# Mutating an antibody Fv against a Streptococcaceae HTH merR-type domain-containing protein

Target sequence: MNVKEVAKLAGISVRTLHHYDKIGLLVPTRNAWNDYRDYSDDDLDKLQQICFFKACGFPLTEIQHLLGSSTV

Starting Fv (each chain numbered sequentially): VH: QVQLQESGPGLVKPSETLSLTCAVSGYFISRHNYWGWIRQPPGKGLEWIGSINSRGNTYYNPSLKSRVTISVDTSKNQFSLKLSSVTAADTAVYYCAGDIPFRFVFRNWGQGTLVTVSS VL: QSVLTQPPSVSAAPGQKVTISCSGSSSDGGGLEMSWYQQLPGTAPKLLIYDNSNRPSGIPDRFSGSKSGTSATLGITGLQTGDEADYYCGTVQLNMTWVFGGGTKLEIK

In silico complex, binder last:
């Protein structure tokens, strides 16, 4: 799933997804022949967890630590 | 356009199991959505029963957890509720609902179905 | 454990503004992102507000939401007789639990 499709699905901006990649919060693989971001099912599960912690009011810095110590 | 429709018996005897199915059309059930059951006793407020995603992860209202099973059938694009050992207190309108993906709020609701628990 | 408390009823005249409060317990720290639902008589609930202040597509901007701490407010301006309904606040908590407030009946007089 490309960045545009993920942004539409999650109701967030492409800029937000680029920011998550830049800070290492959600880093998708790159398509080997066109270098576009390719979000896997595991990447979408992680995005859902990020969005859940945001819904609980955690700042991004705390979410990074929480995800770094656990998965889904 | 996404539509949800509850189905199941409208009358259930005390001590038996209430069983409902929610059919989803206009959208594929996916593991990145949460699908929920919410009930409303006549003249009273909304009570969340439980939620499930397409991967089978389930979460239940602690007050009902011992009696509730929610399941999903992705091949039929349906999810279901079973509530065991019912009493008159379980008489309510039962709604199924779907979240906004990644937002954990219920956007799409069925019309609701009244289930009466009576001898 | 968080409980969402709403006044049982509010009333206002057509064309006026009303606010409906929703007070959360701070005991588990969850529920900082509030949603609001409208339930017209005899119908299913309808989502009005999510993430404290966001309107889904199709909800007019005379519906607004805000939050301060664990207390949230739904504002409705330019009241119409069709706004007479029950209004519920709701949230998700850290243990993946959805909670609704007790509901507020809006009467248009």
């Amino acid at each position: 799933m490309n960045v545009k499709e993920v942004a539409k699905l999650a109701g967030i901006s492409v800029r937000t997804l680029h920011h998550y990649d830049k800070i290492g919060l959600l880093v998708p693989t790159r398509n080997a022949w066109n270098d576009y971001r390719d979000y896997s099912d595991d990447d979408l599960d992680k995005l859902q967890q990020i969005c859940f912690f945001k819904a609980c009011g955690f700042p991004l810095t705390e979410i990074q630590h929480l995800l770094g110590s656990s998965t889904v | 356009q996404v539509q949800l429709q509850e189905s199941g018996p409208g009358l259930v005897k005390p001590s038996e199991t209430l069983s409902l199915t929610c059919a989803v059309s206009g959208y594929f059930i996916s593991r990145h959505n949460y699908w929920g059951w919410i009930r409303q006793p006549p003249g009273k407020g909304l009570e969340w029963i439980g939620s499930i995603n397409s991967r089978g992860n389930t979460y239940y209202n602690p007050s009902l957890k011992s009696r509730v099973t929610i399941s999903v059938d992705t091949s039929k694009n349906q999810f279901s509720l079973k509530l065991s050992s019912v009493t008159a207190a379980d008489t309510a309108v039962y709604y199924c609902a779907g979240d906004i993906p990644f937002r954990f709020v219920f956007r799409n609701w069925g019309q609701g179905t009244l289930v009466t628990v009576s001898s | 454990q968080s409980v969402l408390t709403q006044p049982p009823s509010v009333s206002a005249a057509p064309g006026q503004k009303v606010t409906i409060s929703c007070s959360g317990s701070s005991s588990d720290g969850g529920g900082l992102e509030m949603s609001w639902y409208q339930q017209l008589p005899g119908t299913a609930p309808k989502l009005l507000i999510y993430d404290n202040s966001n309107r889904p597509s199709g909800i007019p901007d005379r519906f607004s939401g805000s939050k301060s701490g664990t207390s949230a407010t739904l504002g409705i301006t330019g009241l119409q007789t069709g706004d007479e309904a029950d209004y519920y606040c709701g949230t998700v908590q850290l243990n993946m639990t959805w909670v609704f407030g007790g509901g507020t009946k809006l009467e248009i007089k």

All structures and binding effects described here were computed, not measured.

## Mutant 1

Heavy R31Q/F102M was predicted to be neutral, so the starting Fv remained the template, the best design so far. Heavy Phe102 in CDR-H3 had rested against target Leu9, Ala10, Leu47, Gln48 and Cys51. Methionine lost Ala10 and Leu47 but made a backbone hydrogen bond with Leu9, possibly an even trade. Heavy Arg31 had no stable contact, and glutamine only grazed the target.

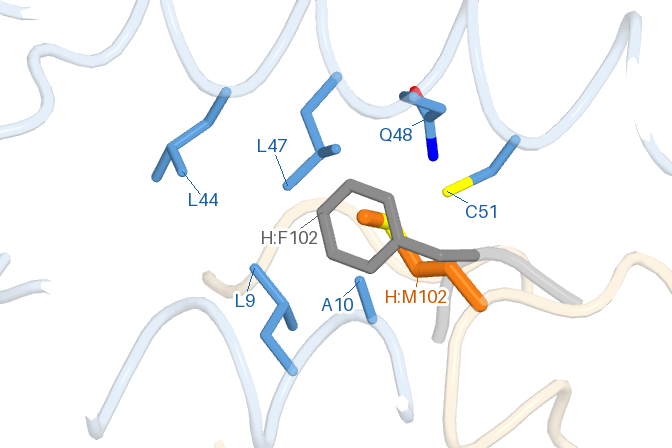
Heavy F102M near target Leu9, Leu47, Gln48 and Cys51, with the old side chain gray, the new one orange and target residues blue. Throughout, dashed lines are the polar contacts of just the one model drawn; the text follows the consensus of the predictions, so the two can differ.

## Mutant 2

With light V92I/M96I, predicted binding was stronger, and this became the template. Both CDR-L3 positions kept their contact with target Phe52, while Ile92 added target Ala55 and Ile96 added Val72. Branched hydrocarbon side chains plausibly suited this nonpolar surface. Heavy Arg31 also gained a salt bridge, and heavy His32 a hydrogen bond, to target Asp45.

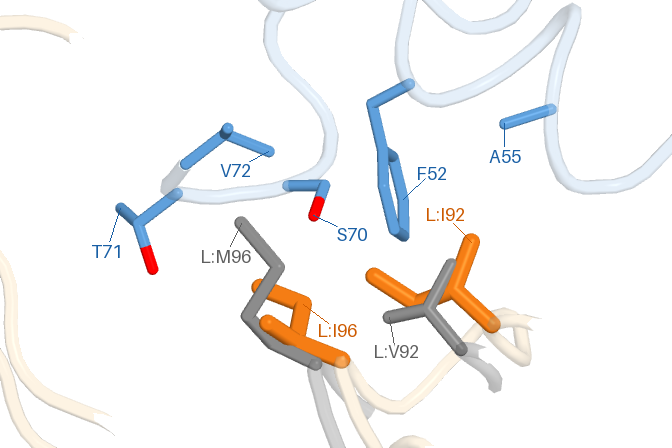
Light V92I/M96I beside target Phe52, Ala55 and Val72.

## Mutant 3

Heavy F102R/R103F was predicted to be strongly deleterious. No reliable complex emerged, so the new contacts were unknown. The swap put a charge where heavy Phe102 had met a largely nonpolar patch, and removed heavy Arg103, which had hydrogen-bonded to the target Ala10 backbone. Either change could have been responsible.

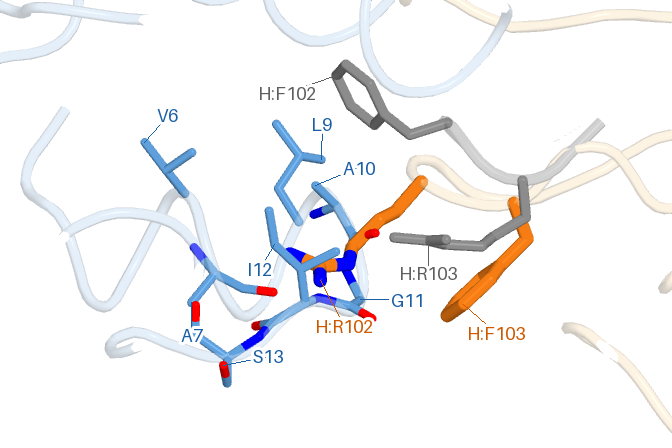
Heavy F102R/R103F laid onto the template's pose, near target Leu9, Ala10 and Gly11.

## Mutant 4

Light G30Y/I96R was predicted to impair binding severely. Light Gly30 had brushed target Cys56, Gly57 and Phe58, whereas tyrosine made no lasting contact. Light Arg96 still met target Phe52 but lost Val72, as did heavy Tyr34 and Arg55. A charge may have been a poor fit between these hydrophobic residues.

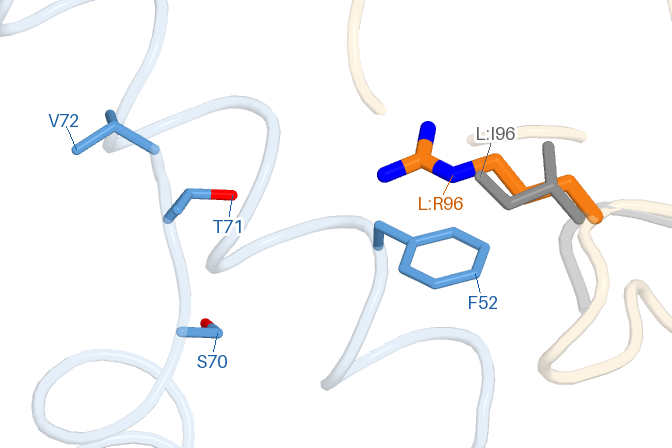
Light I96R beside target Phe52 and Val72.

## Mutant 5

Light L32A/T97S was predicted to be beneficial and was carried forward. In CDR-L1, Leu32 had only skimmed target Cys56, while alanine packed against it, perhaps because the loop could settle closer. Neither side chain at light 97 had a stable target contact, and light Gly31 lost a backbone hydrogen bond to target Gly57, so the contacts explained the gain only partly.

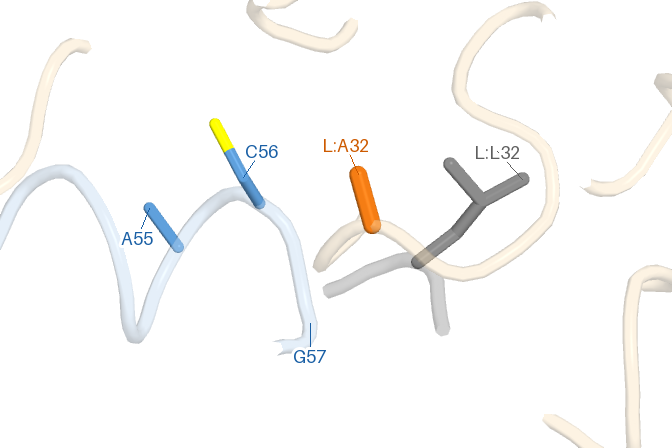
Light L32A near target Ala55, Cys56 and Gly57.

## Mutant 6

Predicted binding was much weaker with heavy F104R and light E33R, which gave no dependable pose. Heavy Phe104 had covered target Cys51, Phe52 and Val72, a surface probably ill suited to a charge. Light Glu33 had packed against target Ala55 and shared a backbone hydrogen bond with it, an arrangement that arginine might have disturbed.

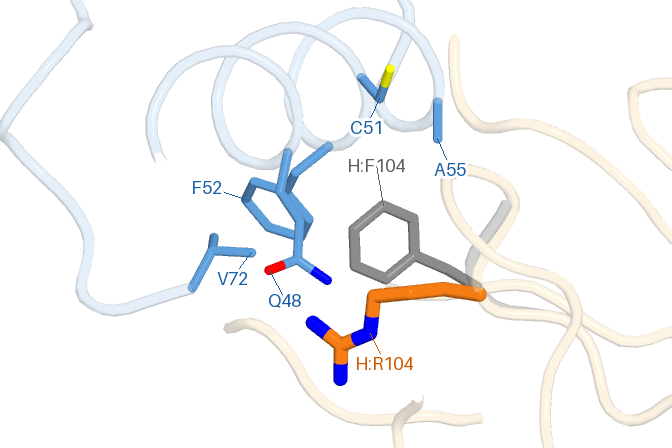
Heavy F104R laid onto the template's pose, near target Cys51, Phe52 and Val72.

## Mutant 7

Heavy Y34M with light I92R was predicted to impair binding greatly. The Fv could not be placed with confidence. Heavy Tyr34 had only marginal contact with target Gln48 and Val72, though it may have supported neighboring loops. Light Ile92 had sat against target Phe52, where burying arginine's charge was likely costly.

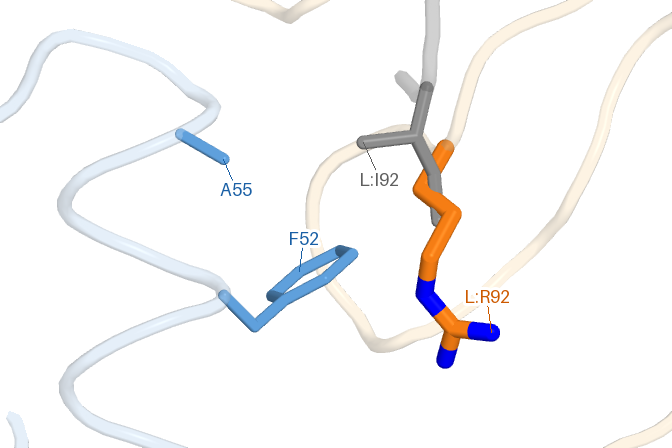
Light I92R with target Phe52 and Ala55.

## Mutant 8

For heavy Y59V/R103E, predicted binding was far weaker, and the pose was uncertain. Heavy Tyr59 in CDR-H2 had hydrogen-bonded to the target Thr71 backbone, which valine's side chain cannot do. Heavy Arg103 had bonded to the backbone of target Ala10 and Gly11. Glutamate cannot donate hydrogen bonds to backbone carbonyls and would tend to repel them.

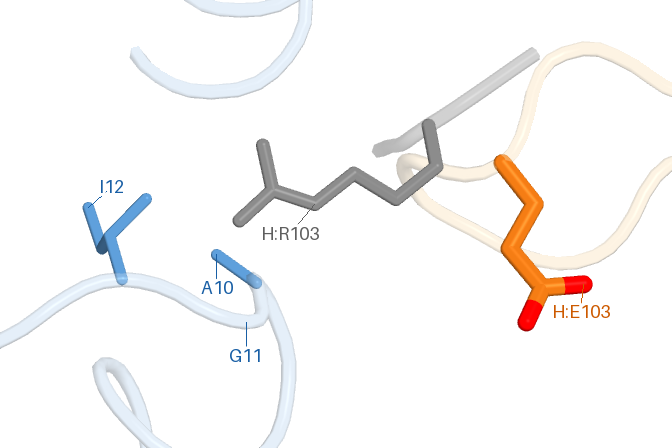
Heavy R103E with target Ala10, Gly11 and Ile12.

## Mutant 9

Combining heavy F102L with light L94R was predicted to be highly deleterious. Heavy Leu102 kept phenylalanine's contacts except target Cys51. Light Leu94 had nestled among target Phe52, Phe53, Cys56 and Phe58, but arginine retained only Phe58 and hydrogen-bonded to the Gly57 backbone. That lost hydrophobic packing seemed the likelier cause, although heavy Arg31 also lost its salt bridge to target Asp45.

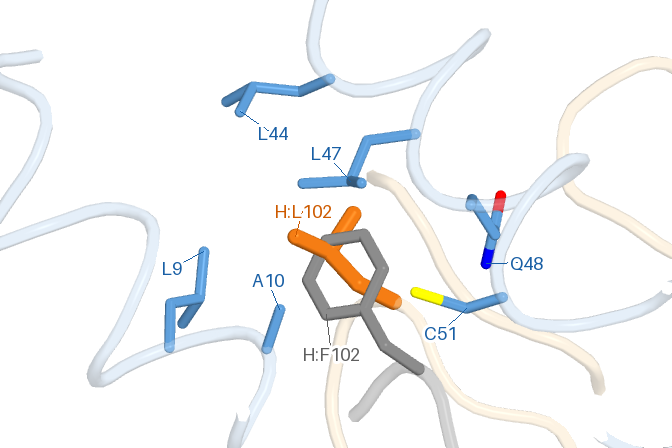
Heavy F102L among target Leu9, Ala10, Leu47, Gln48 and Cys51.

## Mutant 10

Heavy H32Y with light A32R was predicted to be neutral, and the template stayed. In CDR-H1, tyrosine kept histidine's contacts with target Leu44 and Gln48, gave up the hydrogen bond to Asp45 and reached Leu9. Light Arg32 packed against target Cys56 as alanine had, suggesting that this position could accommodate a long side chain.

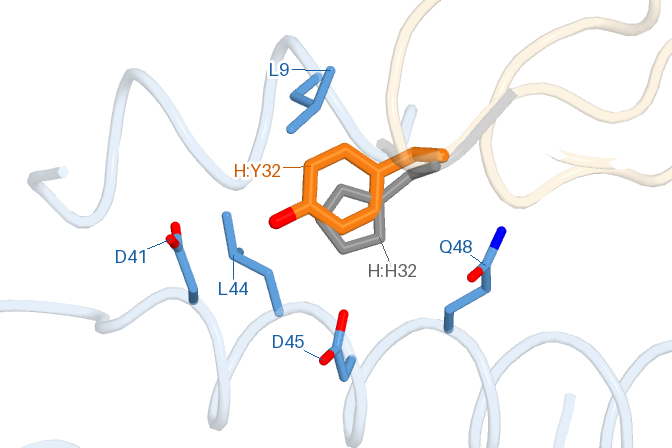
Heavy H32Y near target Leu9, Leu44, Asp45 and Gln48.

## Mutant 11

Heavy Y34K with light A32V made predicted binding much weaker. Light Val32 still met target Cys56, and heavy Lys34 packed against target Val72, which tyrosine had only grazed. However, heavy His32 and Arg55 both lost hydrogen bonds to target Gln48. Replacing the ring with lysine may have unsettled those neighbors, though valine could not be cleared.

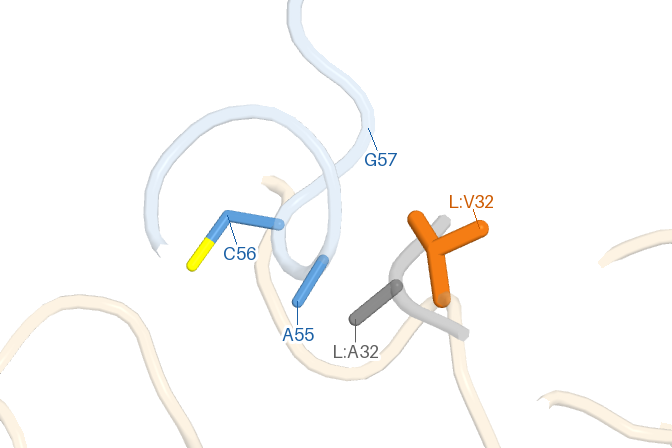
Light A32V near target Ala55, Cys56 and Gly57.

## Mutant 12

A large impairment of binding was predicted for heavy F102H with light A32G. No credible pose was obtained. Histidine is smaller and more polar than heavy Phe102 and may have matched the patch around target Leu9 and Leu47 poorly. Glycine removed the light Ala32 methyl group near target Cys56 and could have loosened the loop.

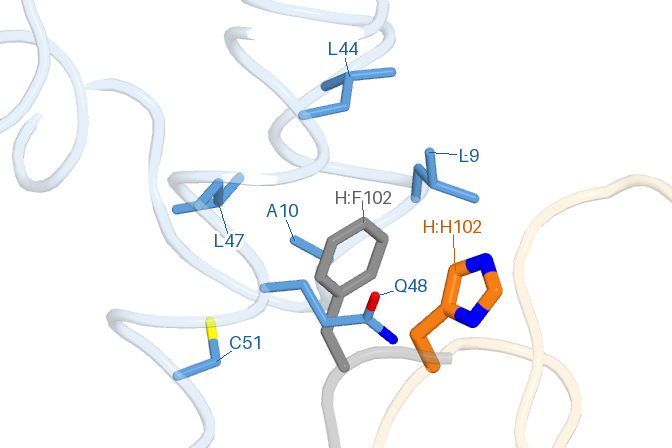
Heavy F102H laid onto the template's pose, near target Leu9, Leu47 and Cys51.

## Mutant 13

Heavy Y59R with light L94D was predicted to be very deleterious. Heavy Arg59 traded tyrosine's hydrogen bond to target Thr71 for contact with Phe52. Light Asp94 held none of leucine's contacts with target Phe52, Phe53, Cys56 and Phe58, consistent with that cluster disfavoring charge. Heavy Arg55 gained a salt bridge to target Asp41, but heavy Arg31 lost its own to Asp45.

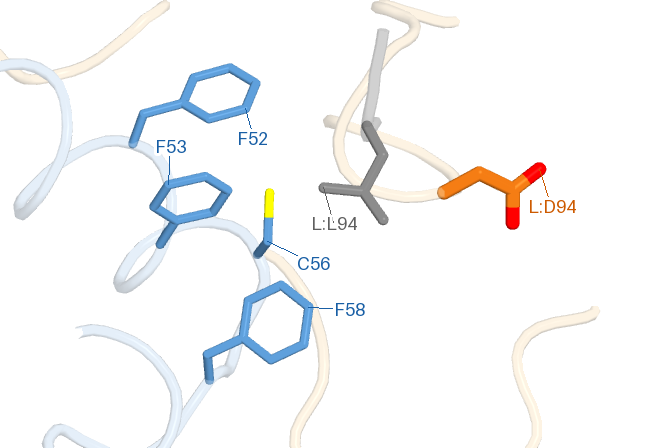
Light L94D beside target Phe52, Phe53, Cys56 and Phe58.

## Mutant 14

With heavy N53D/R103S, predicted binding was far weaker. Heavy Asn53 had lightly touched target Val72, and aspartate made no stable contact. Serine was probably too short to replace heavy Arg103 at the backbone of target Ala10 and Gly11, and those hydrogen bonds disappeared. The heavy Arg31 salt bridge and heavy His32's hold on target Gln48 went too.

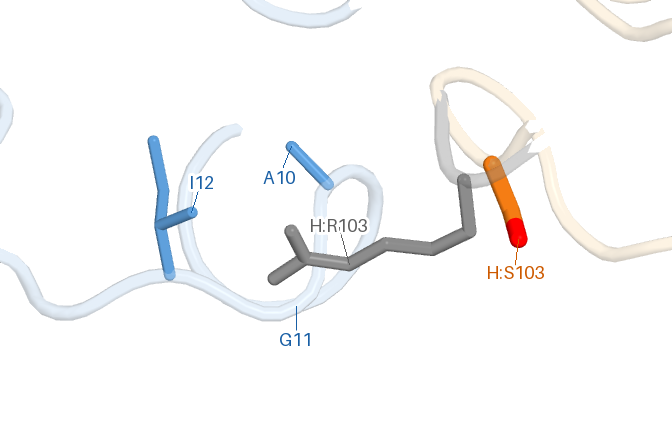
Heavy R103S near target Ala10, Gly11 and Ile12.

## Mutant 15

Heavy H32Y/R103K was predicted to improve binding and became the template. Heavy Tyr32 again reached target Leu9 and lost the Asp45 hydrogen bond, keeping Leu44 and a backbone hydrogen bond to Gln48. Heavy Lys103 preserved arginine's packing and hydrogen bond at target Gly11, but not the bond to Ala10. Since H32Y had also appeared in a neutral pair, neither mutation could be credited alone.

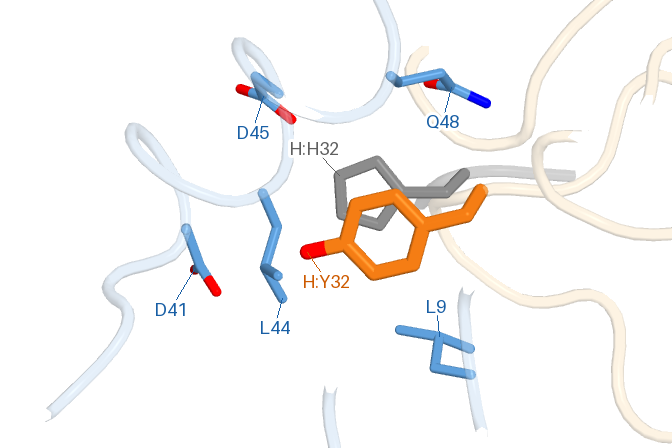
Heavy H32Y beside target Leu9, Leu44, Asp45 and Gln48.

## The resulting design

The best design overall was mutant 15, carrying heavy H32Y/R103K and light L32A/V92I/M96I/T97S. Its modelled interface was confident, and predicted binding was much stronger than at the start.

Final Fv: VH: QVQLQESGPGLVKPSETLSLTCAVSGYFISRYNYWGWIRQPPGKGLEWIGSINSRGNTYYNPSLKSRVTISVDTSKNQFSLKLSSVTAADTAVYYCAGDIPFKFVFRNWGQGTLVTVSS VL: QSVLTQPPSVSAAPGQKVTISCSGSSSDGGGAEMSWYQQLPGTAPKLLIYDNSNRPSGIPDRFSGSKSGTSATLGITGLQTGDEADYYCGTIQLNISWVFGGGTKLEIK

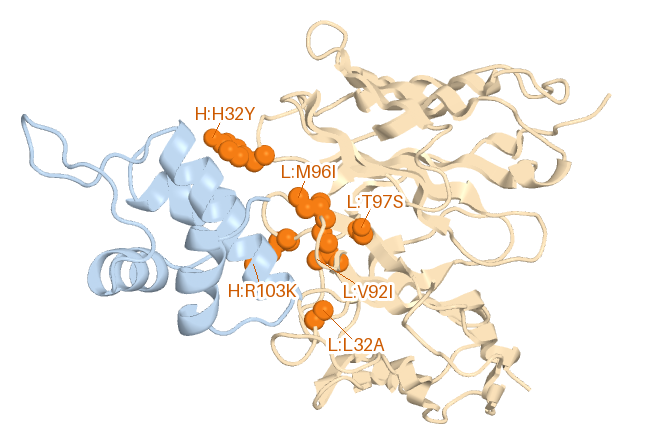
The final complex, with the target pale blue, the Fv pale orange and side chains that differ from the start as orange spheres.

## What this target wants

Mutations came in pairs, so preferences at single positions remained inferences. The predictions favored a hydrophobic center: phenylalanine at heavy 102 against target Leu9, Ala10, Leu47, Gln48 and Cys51, with methionine apparently tolerated, and at heavy 104 against Cys51 and Phe52. They favored aliphatic light Ile92, Leu94 and Ile96 around target Phe52 and its nonpolar neighbors.

At the edges, they favored a long, positive hydrogen-bond donor at heavy 103 for the target Gly11 backbone, and heavy Arg31 and Arg55 paired with target Asp45. Heavy Tyr32 suited target Leu9 and Leu44, light Ala32 suited Cys56, and light Glu33 kept a backbone hydrogen bond to Ala55.

The predictions argued against charge at heavy 102 or 104 and light 92, 94 or 96. Every mutant that replaced heavy Tyr34 or Tyr59, or removed the positive charge at heavy 103, was also predicted to bind far more weakly.